# Side-chain changes in a minibinder against a carboxymuconolactone decarboxylase family protein

The site on this carboxymuconolactone decarboxylase family protein posed a problem of mixed chemistry. Its helices and loops set nonpolar groups among charged side chains and backbone amides, so a binder had to cover the former without stranding the latter away from water.

Target sequence: MTRIRPLRREDVPELDEKYFKPYEASRGYVPNSNLVMARKPKILEAFRNLNRAIFDPDGKVPLDLLAMVGNVASRSAGCMYCVAHTANNSRKSGVGDDKIAALWEYETSPLFSEAERAALRFAQAAAAVPNTVTDEDVELLRAHFDEDAMTEILAVVCWYGFLNRWNDSLATELEPAAFEYADATIARKGWDAGKHRPKAKKAGAAE

Starting binder, 73 residues: MDKSSINMKFDMLKLTVRRLRRSKSGDRREALANVAANLSFVLSQIGDRGEEYAEVKREAKELLEEVKEEVAK

Modelled complex:
């Protein structure tokens, strides 16, 4: 149960038209995190605009790698809500189920290239609080990515820094579709929804 | 933190220690000190919770002491 009640889409029709209908068309649900942000429309608007800028299909780093960066950053932070969402985003970006399940072992699994390992290693270190990035981590990243691409990778880590804090503070309830994918794919690898587990909803609870 | 979050964070910290032990970077000592802070936080989240946390608690305590010694050198 989300600690700040998510708004109902029917109460925010302009935001629903602009942001939630398009999101639902692509993902099959509307994120409870965004329905809480809708309580402050300026936050939701800025959040959705920044999301588009970070996850830019015309950017230097492929979207599948950016989704996996978000997954490893969220694992490093311990946010099980964001781990489930980024696993689903990785699937939507074309990452196979076996590679998503292997993200926990990116350093050793043959499913990952050296460039992918460098990005995921950087993400793990950068997402830690306190931070554990070293000059060596950065130099290994630079061996595979120019500074514009490195900026795109860091932006994803910082993006999930915001979301990890948001969702863990709120115990944001996982949407069924995101829960079901994570349960089918990564639960046997140690993922558990914990406080984010979908719960039976009472009439009006989400209102 | 729930059990899954504790286990995941500890697993990632173990991998970070392995990485930093192999590193030749001049800043690895500061990064190891930050790992010690992260391990201390994990232990505080476990506290005296039940038997299902006993193994991760023991491992995290042992690793924390090793890392503290490495930082002190």
């Amino acid at each position: 149960m989300t600690r700040i009640r998510p708004l109902r889409r029917e109460d925010v029709p302009e935001l629903d038209e602009k942001y939630f209908k398009p999101y639902e068309a692509s993902r099959g649900y509307v994120p409870n995190s965004n329905l809480v942000m809708a309580r402050k429309p300026k936050i939701l608007e800025a959040f959705r605009n920044l999301n588009r800028a970070i996850f830019d299909p015309d950017g230097k780093v492929p979207l599948d790698l950016l989704a996996m960066v978000g997954n490893v950053a969220s694992r490093s932070a311990g946010c099980m809500y964001c781990v489930a969402h980024t696993a689903n985003n990785s699937r939507k970006s074309g990452v196979g189920d076996d590679k998503i399940a292997a993200l926990w072992e990116y350093e050793t699994s043959p499913l990952f290239s050296e460039a992918e390992r460098a990005a995921l290693r950087f993400a793990q270190a950068a997402a830690a609080v306190p931070n554990t990035v070293t000059d060596e981590d950065v130099e290994l990243l630079r061996a595979h990515f120019d500074e514009d691409a490195m900026t795109e990778i860091l932006a994803v880590v910082c993006w999930y820094g915001f979301l990890n804090r948001w969702n863990d503070s709120l115990a944001t309830e996982l949407e069924p579709a995101a829960f079901e994918y994570a349960d089918a794919t990564i639960a046997r690898k140690g993922w558990d929804a914990g406080k984010h587990r979908p719960k039976a909803k009472k009439a009006g609870a989400a209102e | 933190m729930d059990k899954s979050s504790i286990n995941m964070k500890f697993d990632m910290l173990k991998l970070t220690v392995r990485r930093l032990r192999r590193s030749k970077s001049g800043d690895r000592r500061e990064a190891l000190a930050n790992v010690a802070a992260n391990l201390s936080f994990v232990l505080s989240q476990i506290g005296d919770r039940g038997e299902e946390y006993a193994e991760v608690k023991r491992e995290a305590k042992e690793l924390l002491e090793e890392v503290k010694e490495e930082v002190a050198k």

All structures, and all judgments of whether a change strengthened, weakened or maintained binding, were computed rather than measured. Each mutant was made from, and compared with, the working design, meaning the best binder so far.

## A to I at position 37, N to Q at position 38

Both residues lay in helix 2 of the starting binder, which could not be placed reliably on the target. The mutant was expected to enhance affinity and became the working design. I37 rested on target P130, while Q38 contacted V129 and P130 and hydrogen-bonded to the proline's backbone. Together they probably gave the helix a foothold on this loop.

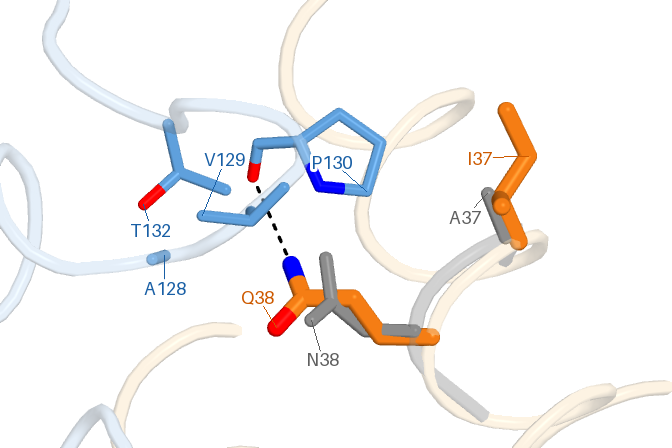
A to I at position 37 and N to Q at position 38 near target V129 and P130, with old side chains gray, new ones orange and target residues blue. Throughout, dashed lines are the polar contacts of just the one model drawn; only those that persist from model to model count as bonds in the text.

## M to R at position 12, L to A at position 15, R to A at position 19, A to E at position 31

In helix 1, M12 lay against target R75, S76 and Q124, L15 grazed W104 and Q124, and R19 engaged R121, T132 and D137. A31 in helix 2 touched target T132. These changes were expected to reduce affinity sharply, and no reliable binding mode remained. Placing arginine near target R75 may have contributed, although no change was isolated.

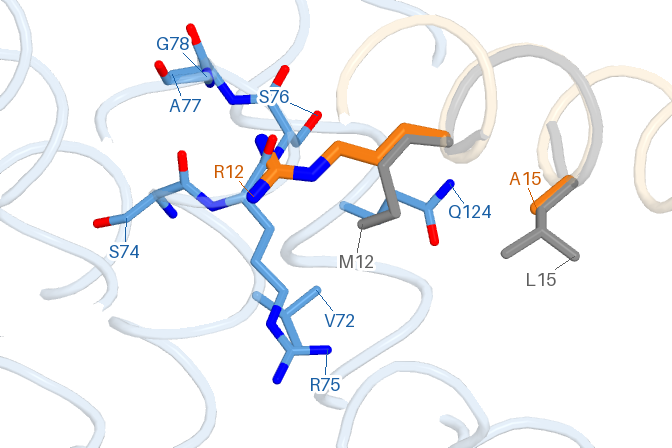
M to R at position 12 and L to A at position 15, overlaid on the earlier pose near target R75, S76 and Q124.

## R to Q at position 19

R19 had formed a salt bridge with target D137 and a hydrogen bond with T132, but also lay against R121. Glutamine was expected to enhance affinity and was kept. It hydrogen-bonded to target Y106 and Q124 and contacted E107 and R121. Binder L15 settled against target Y106 and Q124, and binder R22 paired with target E107, although M12 lost its backbone hydrogen bond to Q124. A neutral amide plausibly suited the neighborhood of R121 better than another positive charge.

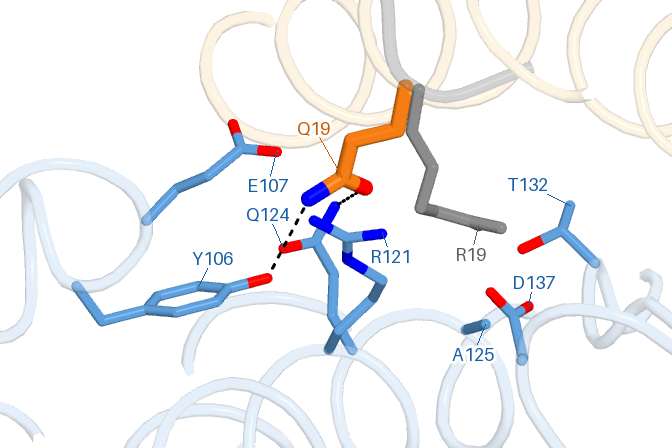
R to Q at position 19 among target Y106, E107, R121, Q124 and D137.

## S to A at position 4, N to A at position 34

S4 in helix 1 had hydrogen-bonded to the target backbone at D192, and N34 in helix 2 at N131. An enhancement of affinity was expected, and both alanines were retained. A4 contacted target M80 and D192, while A34 kept an existing contact with P130. Small nonpolar, helix-favoring side chains apparently outweighed the lost hydrogen bonds.

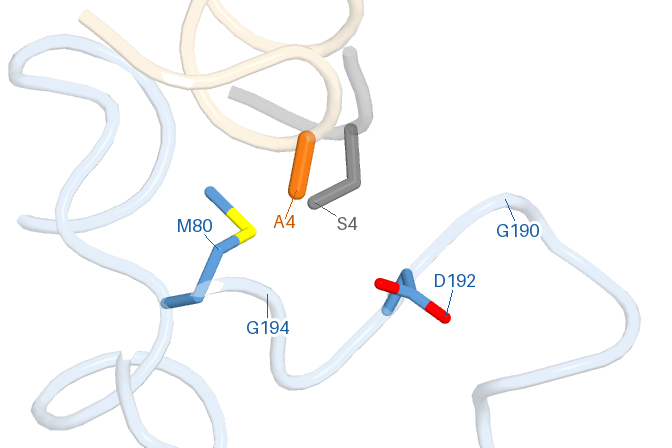
S to A at position 4 beside target M80 and D192.

## E to K at position 30, I to A at position 37, S to E at position 40, E to I at position 70

Of these residues in helices 2 and 3, only I37 consistently touched the target, at P130. The combination, expected to enhance affinity, was carried forward. A37 still reached the proline and the others made no lasting contact, leaving the gain unexplained.

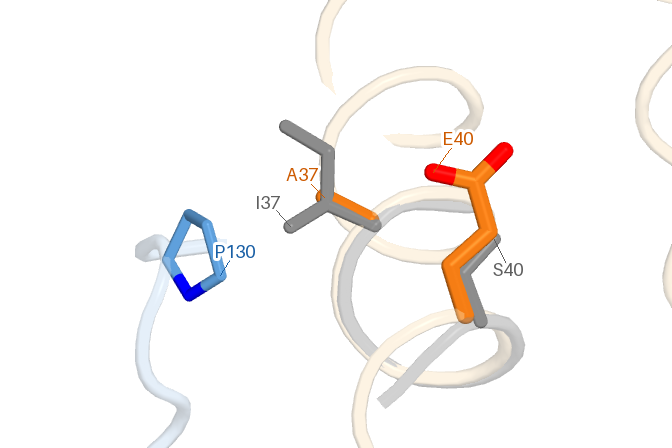
I to A at position 37 and S to E at position 40, with target P130.

## V to I at position 71

V71 in helix 3 had no stable target partner. Affinity was expected to stay about the same, so the working design kept valine. Isoleucine likewise stayed off the interface, and binder Q19 lost contact with target R121 at no evident cost.

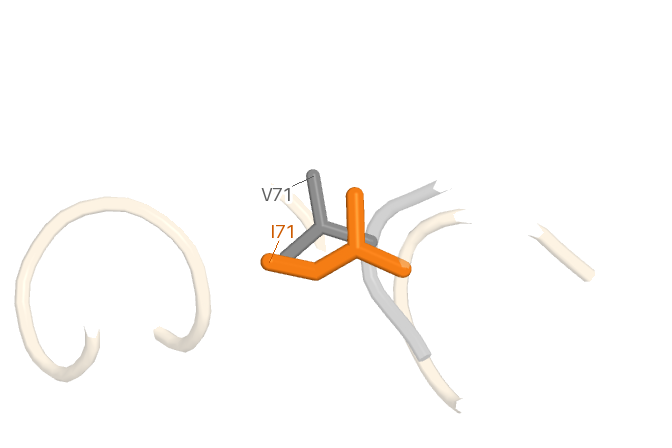
V to I at position 71, with no target residue close enough to draw.

## M to L at position 12, Q to R at position 19, K to D at position 24, D to E at position 27

M12 and Q19 both met target Q124 and its neighbors. In the binder's following loop, K24 brushed target E136, and D27 contacted T134 and D135. A large reduction in affinity was expected, and no dependable complex emerged. Undoing the favorable glutamine probably contributed, as perhaps did extra negative charge near target E136.

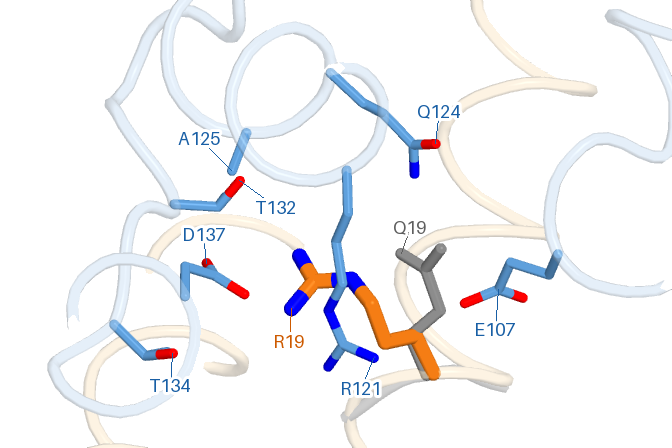
Q to R at position 19, overlaid on the earlier pose near target E107, R121 and Q124.

## V to I at position 42, K to R at position 61, V to I at position 71

None of these residues in helices 2 and 3 had steadily touched the target. This mutant was expected to enhance affinity and replaced the working design. The new side chains also lacked target partners, but binder M8 gained contact with target W191. An adjustment within the binder's fold was a possible cause, though isoleucine at position 71 had not helped alone.

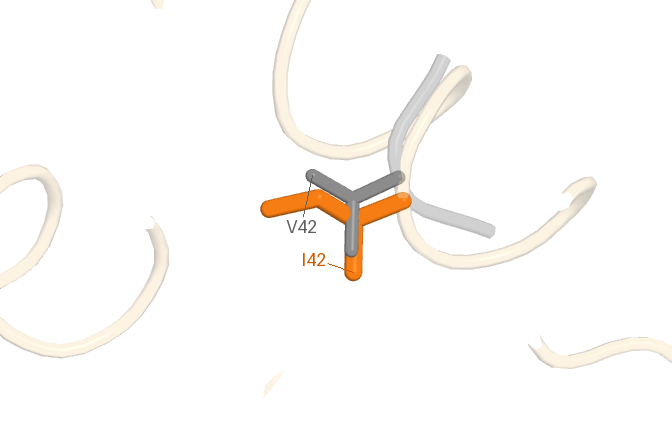
V to I at position 42, with no target residue within drawing range.

## K to E at position 3, A to E at position 4, M to L at position 12

In helix 1, K3 had no regular partner, A4 touched target M80 and D192, and M12 touched R75, S76 and Q124. The changes were expected to reduce affinity greatly, and the binder's placement became uncertain. Repulsion between E4 and target D192, or a poor fit of branched leucine, could have been responsible.

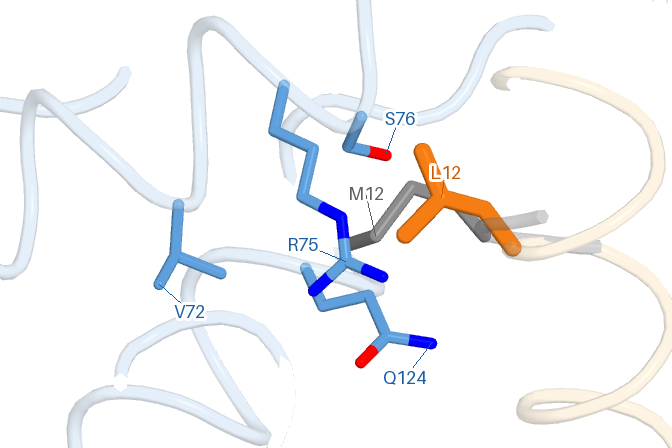
M to L at position 12 near target V72, R75, S76 and Q124.

## D to A at position 2, M to L at position 8, Q to W at position 19, S to Q at position 23

The binder's loop residues D2 and S23 had hydrogen-bonded to target K195 and E136, respectively. In helix 1, M8 nestled among target R75, M80, W104 and W191, and Q19 bonded to Y106, E107 and Q124. Expected affinity fell steeply, with no trustworthy arrangement of the complex. Bulky tryptophan probably could not reproduce glutamine's hydrogen bonds, but any of the changes might have mattered.

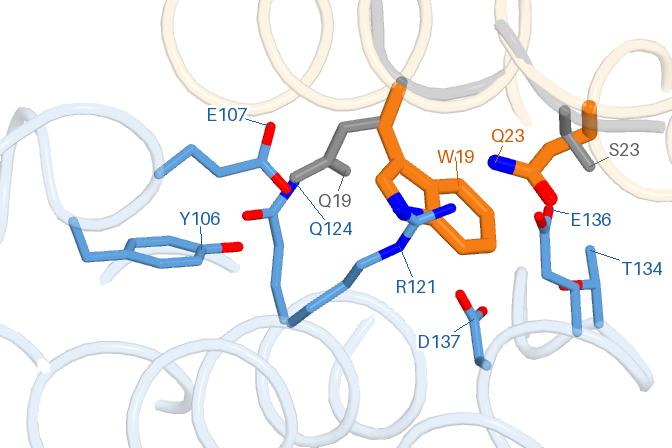
Q to W at position 19 and S to Q at position 23, overlaid on the earlier pose near target Y106, Q124 and E136.

## D to Q at position 2, S to T at position 5, K to Y at position 9

D2 had bonded to the target backbone at K195. In helix 1, S5 did so at G78, and K9 lay across target A77 and G78. The mutant was expected to reduce affinity substantially. Q2 preserved its hydrogen bond, but T5 merely touched G78, Y9 shifted to target S76 and the V129 backbone, and binder A4 lost target M80. The surface around G78 may have accommodated the bulkier shapes poorly.

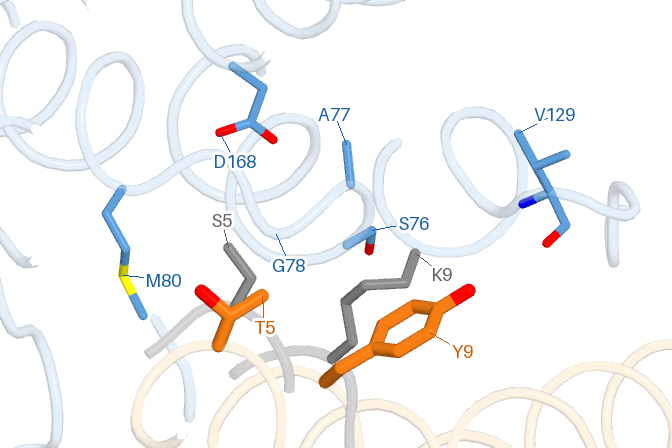
S to T at position 5 and K to Y at position 9 near target S76, G78 and V129.

## M to S at position 8, M to L at position 12, L to G at position 15, Q to R at position 19

This face of helix 1 had covered the target from M80 and W191 to Y106 and Q124. Greatly reduced affinity was expected, and the mutant could not be positioned with confidence. Serine and glycine removed nonpolar surface and perhaps loosened the helix, probably compounding the loss of Q19.

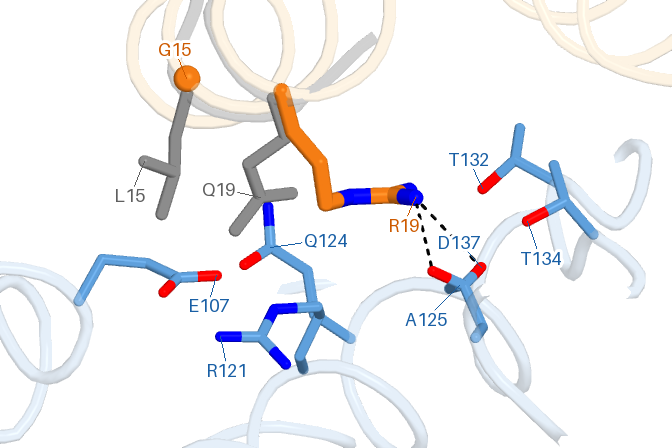
L to G at position 15 and Q to R at position 19 near target E107, R121 and Q124.

## K to I at position 9, R to F at position 22

K9 had contacted target A77 and G78, while R22, farther along helix 1, formed a salt bridge with target E107 despite nearby R121. The pair was expected to reduce affinity severely. I9 kept the same neighbors, but F22 found no steady partner. The lost salt bridge was a plausible cause, though inseparable from the loss of lysine.

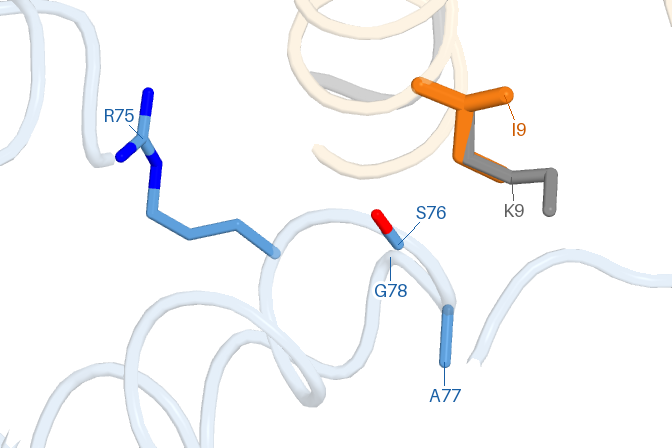
K to I at position 9 beside target A77 and G78.

## L to T at position 15

L15 had rested against target Y106 and Q124. Threonine was expected to reduce affinity and was not retained. It only skimmed target E107 and Q124, suggesting that it was too short and polar to cover the tyrosine.

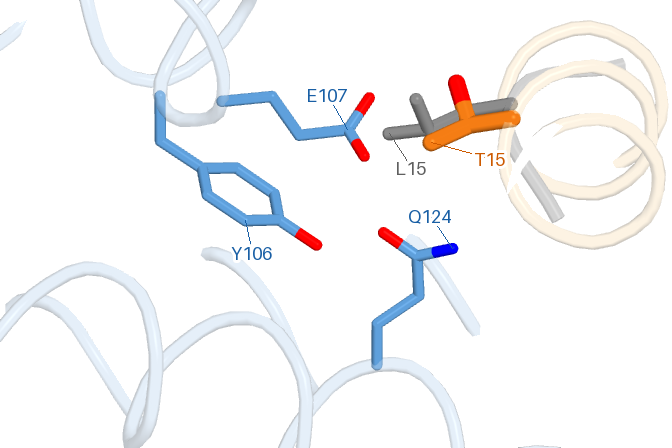
L to T at position 15 with target Y106, E107 and Q124.

## K to H at position 9

K9 still lay over target A77 and G78 in the working design. This single change was expected to reduce affinity strongly. H9 kept both contacts and added a hydrogen bond to the A77 backbone, but binder M8 lost target W191. Lysine's flexibility or charge probably mattered, consistent with the mutants carrying tyrosine or isoleucine here.

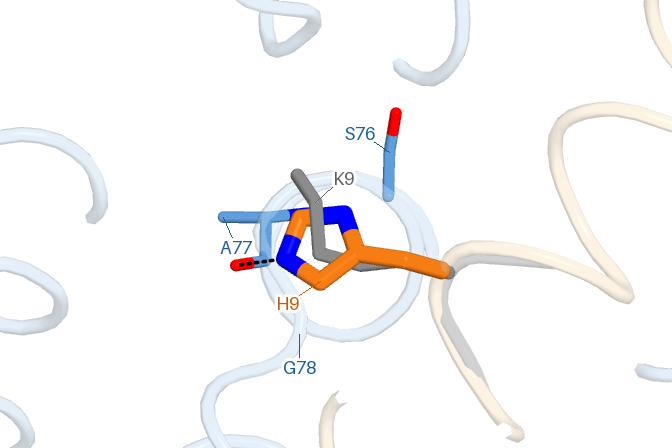
K to H at position 9 beside target S76, A77 and G78.

## The final design and the target's preferences

The best design was the mutant that introduced I42, R61 and I71. It also carried A4, Q19, K30, A34, Q38, E40 and I70, with position 37 back at alanine. Its interface was confidently modelled, and it was expected to bind far better than the start.

Final sequence: MDKASINMKFDMLKLTVRQLRRSKSGDRRKALAAVAAQLEFILSQIGDRGEEYAEVKREARELLEEVKEIIAK

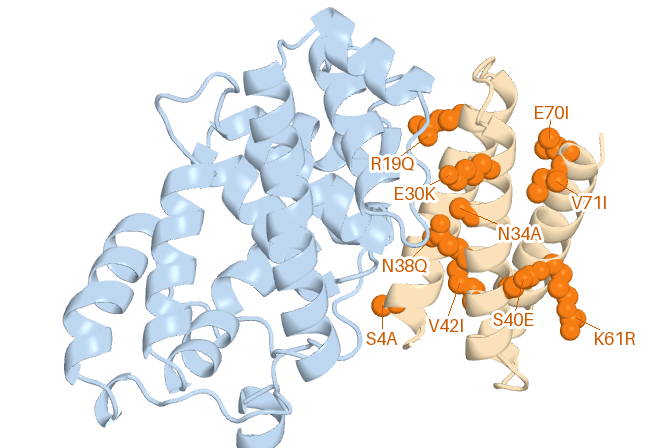
The final complex, with the target pale blue, the binder pale orange and side chains that differ from the start as orange spheres.

The predictions favored an interface carried by binder helix 1. Single changes supported flexible K9 over target A77 and G78, nonpolar L15 against Y106, and neutral Q19 bonding to Y106, E107 and Q124. Combined changes suggested, less firmly, small residues at positions 4 and 5, methionines at 8 and 12 around target R75, and arginine at 22 opposite target E107. In helix 2, alanines at 34 and 37 sufficed beside Q38 to cover target P130.

The predictions disfavored arginine at position 19, threonine at 15 and histidine at 9. Every mutant with another ring or a branched side chain at position 9, or without M8 or M12, also fared far worse, although those changes never came alone.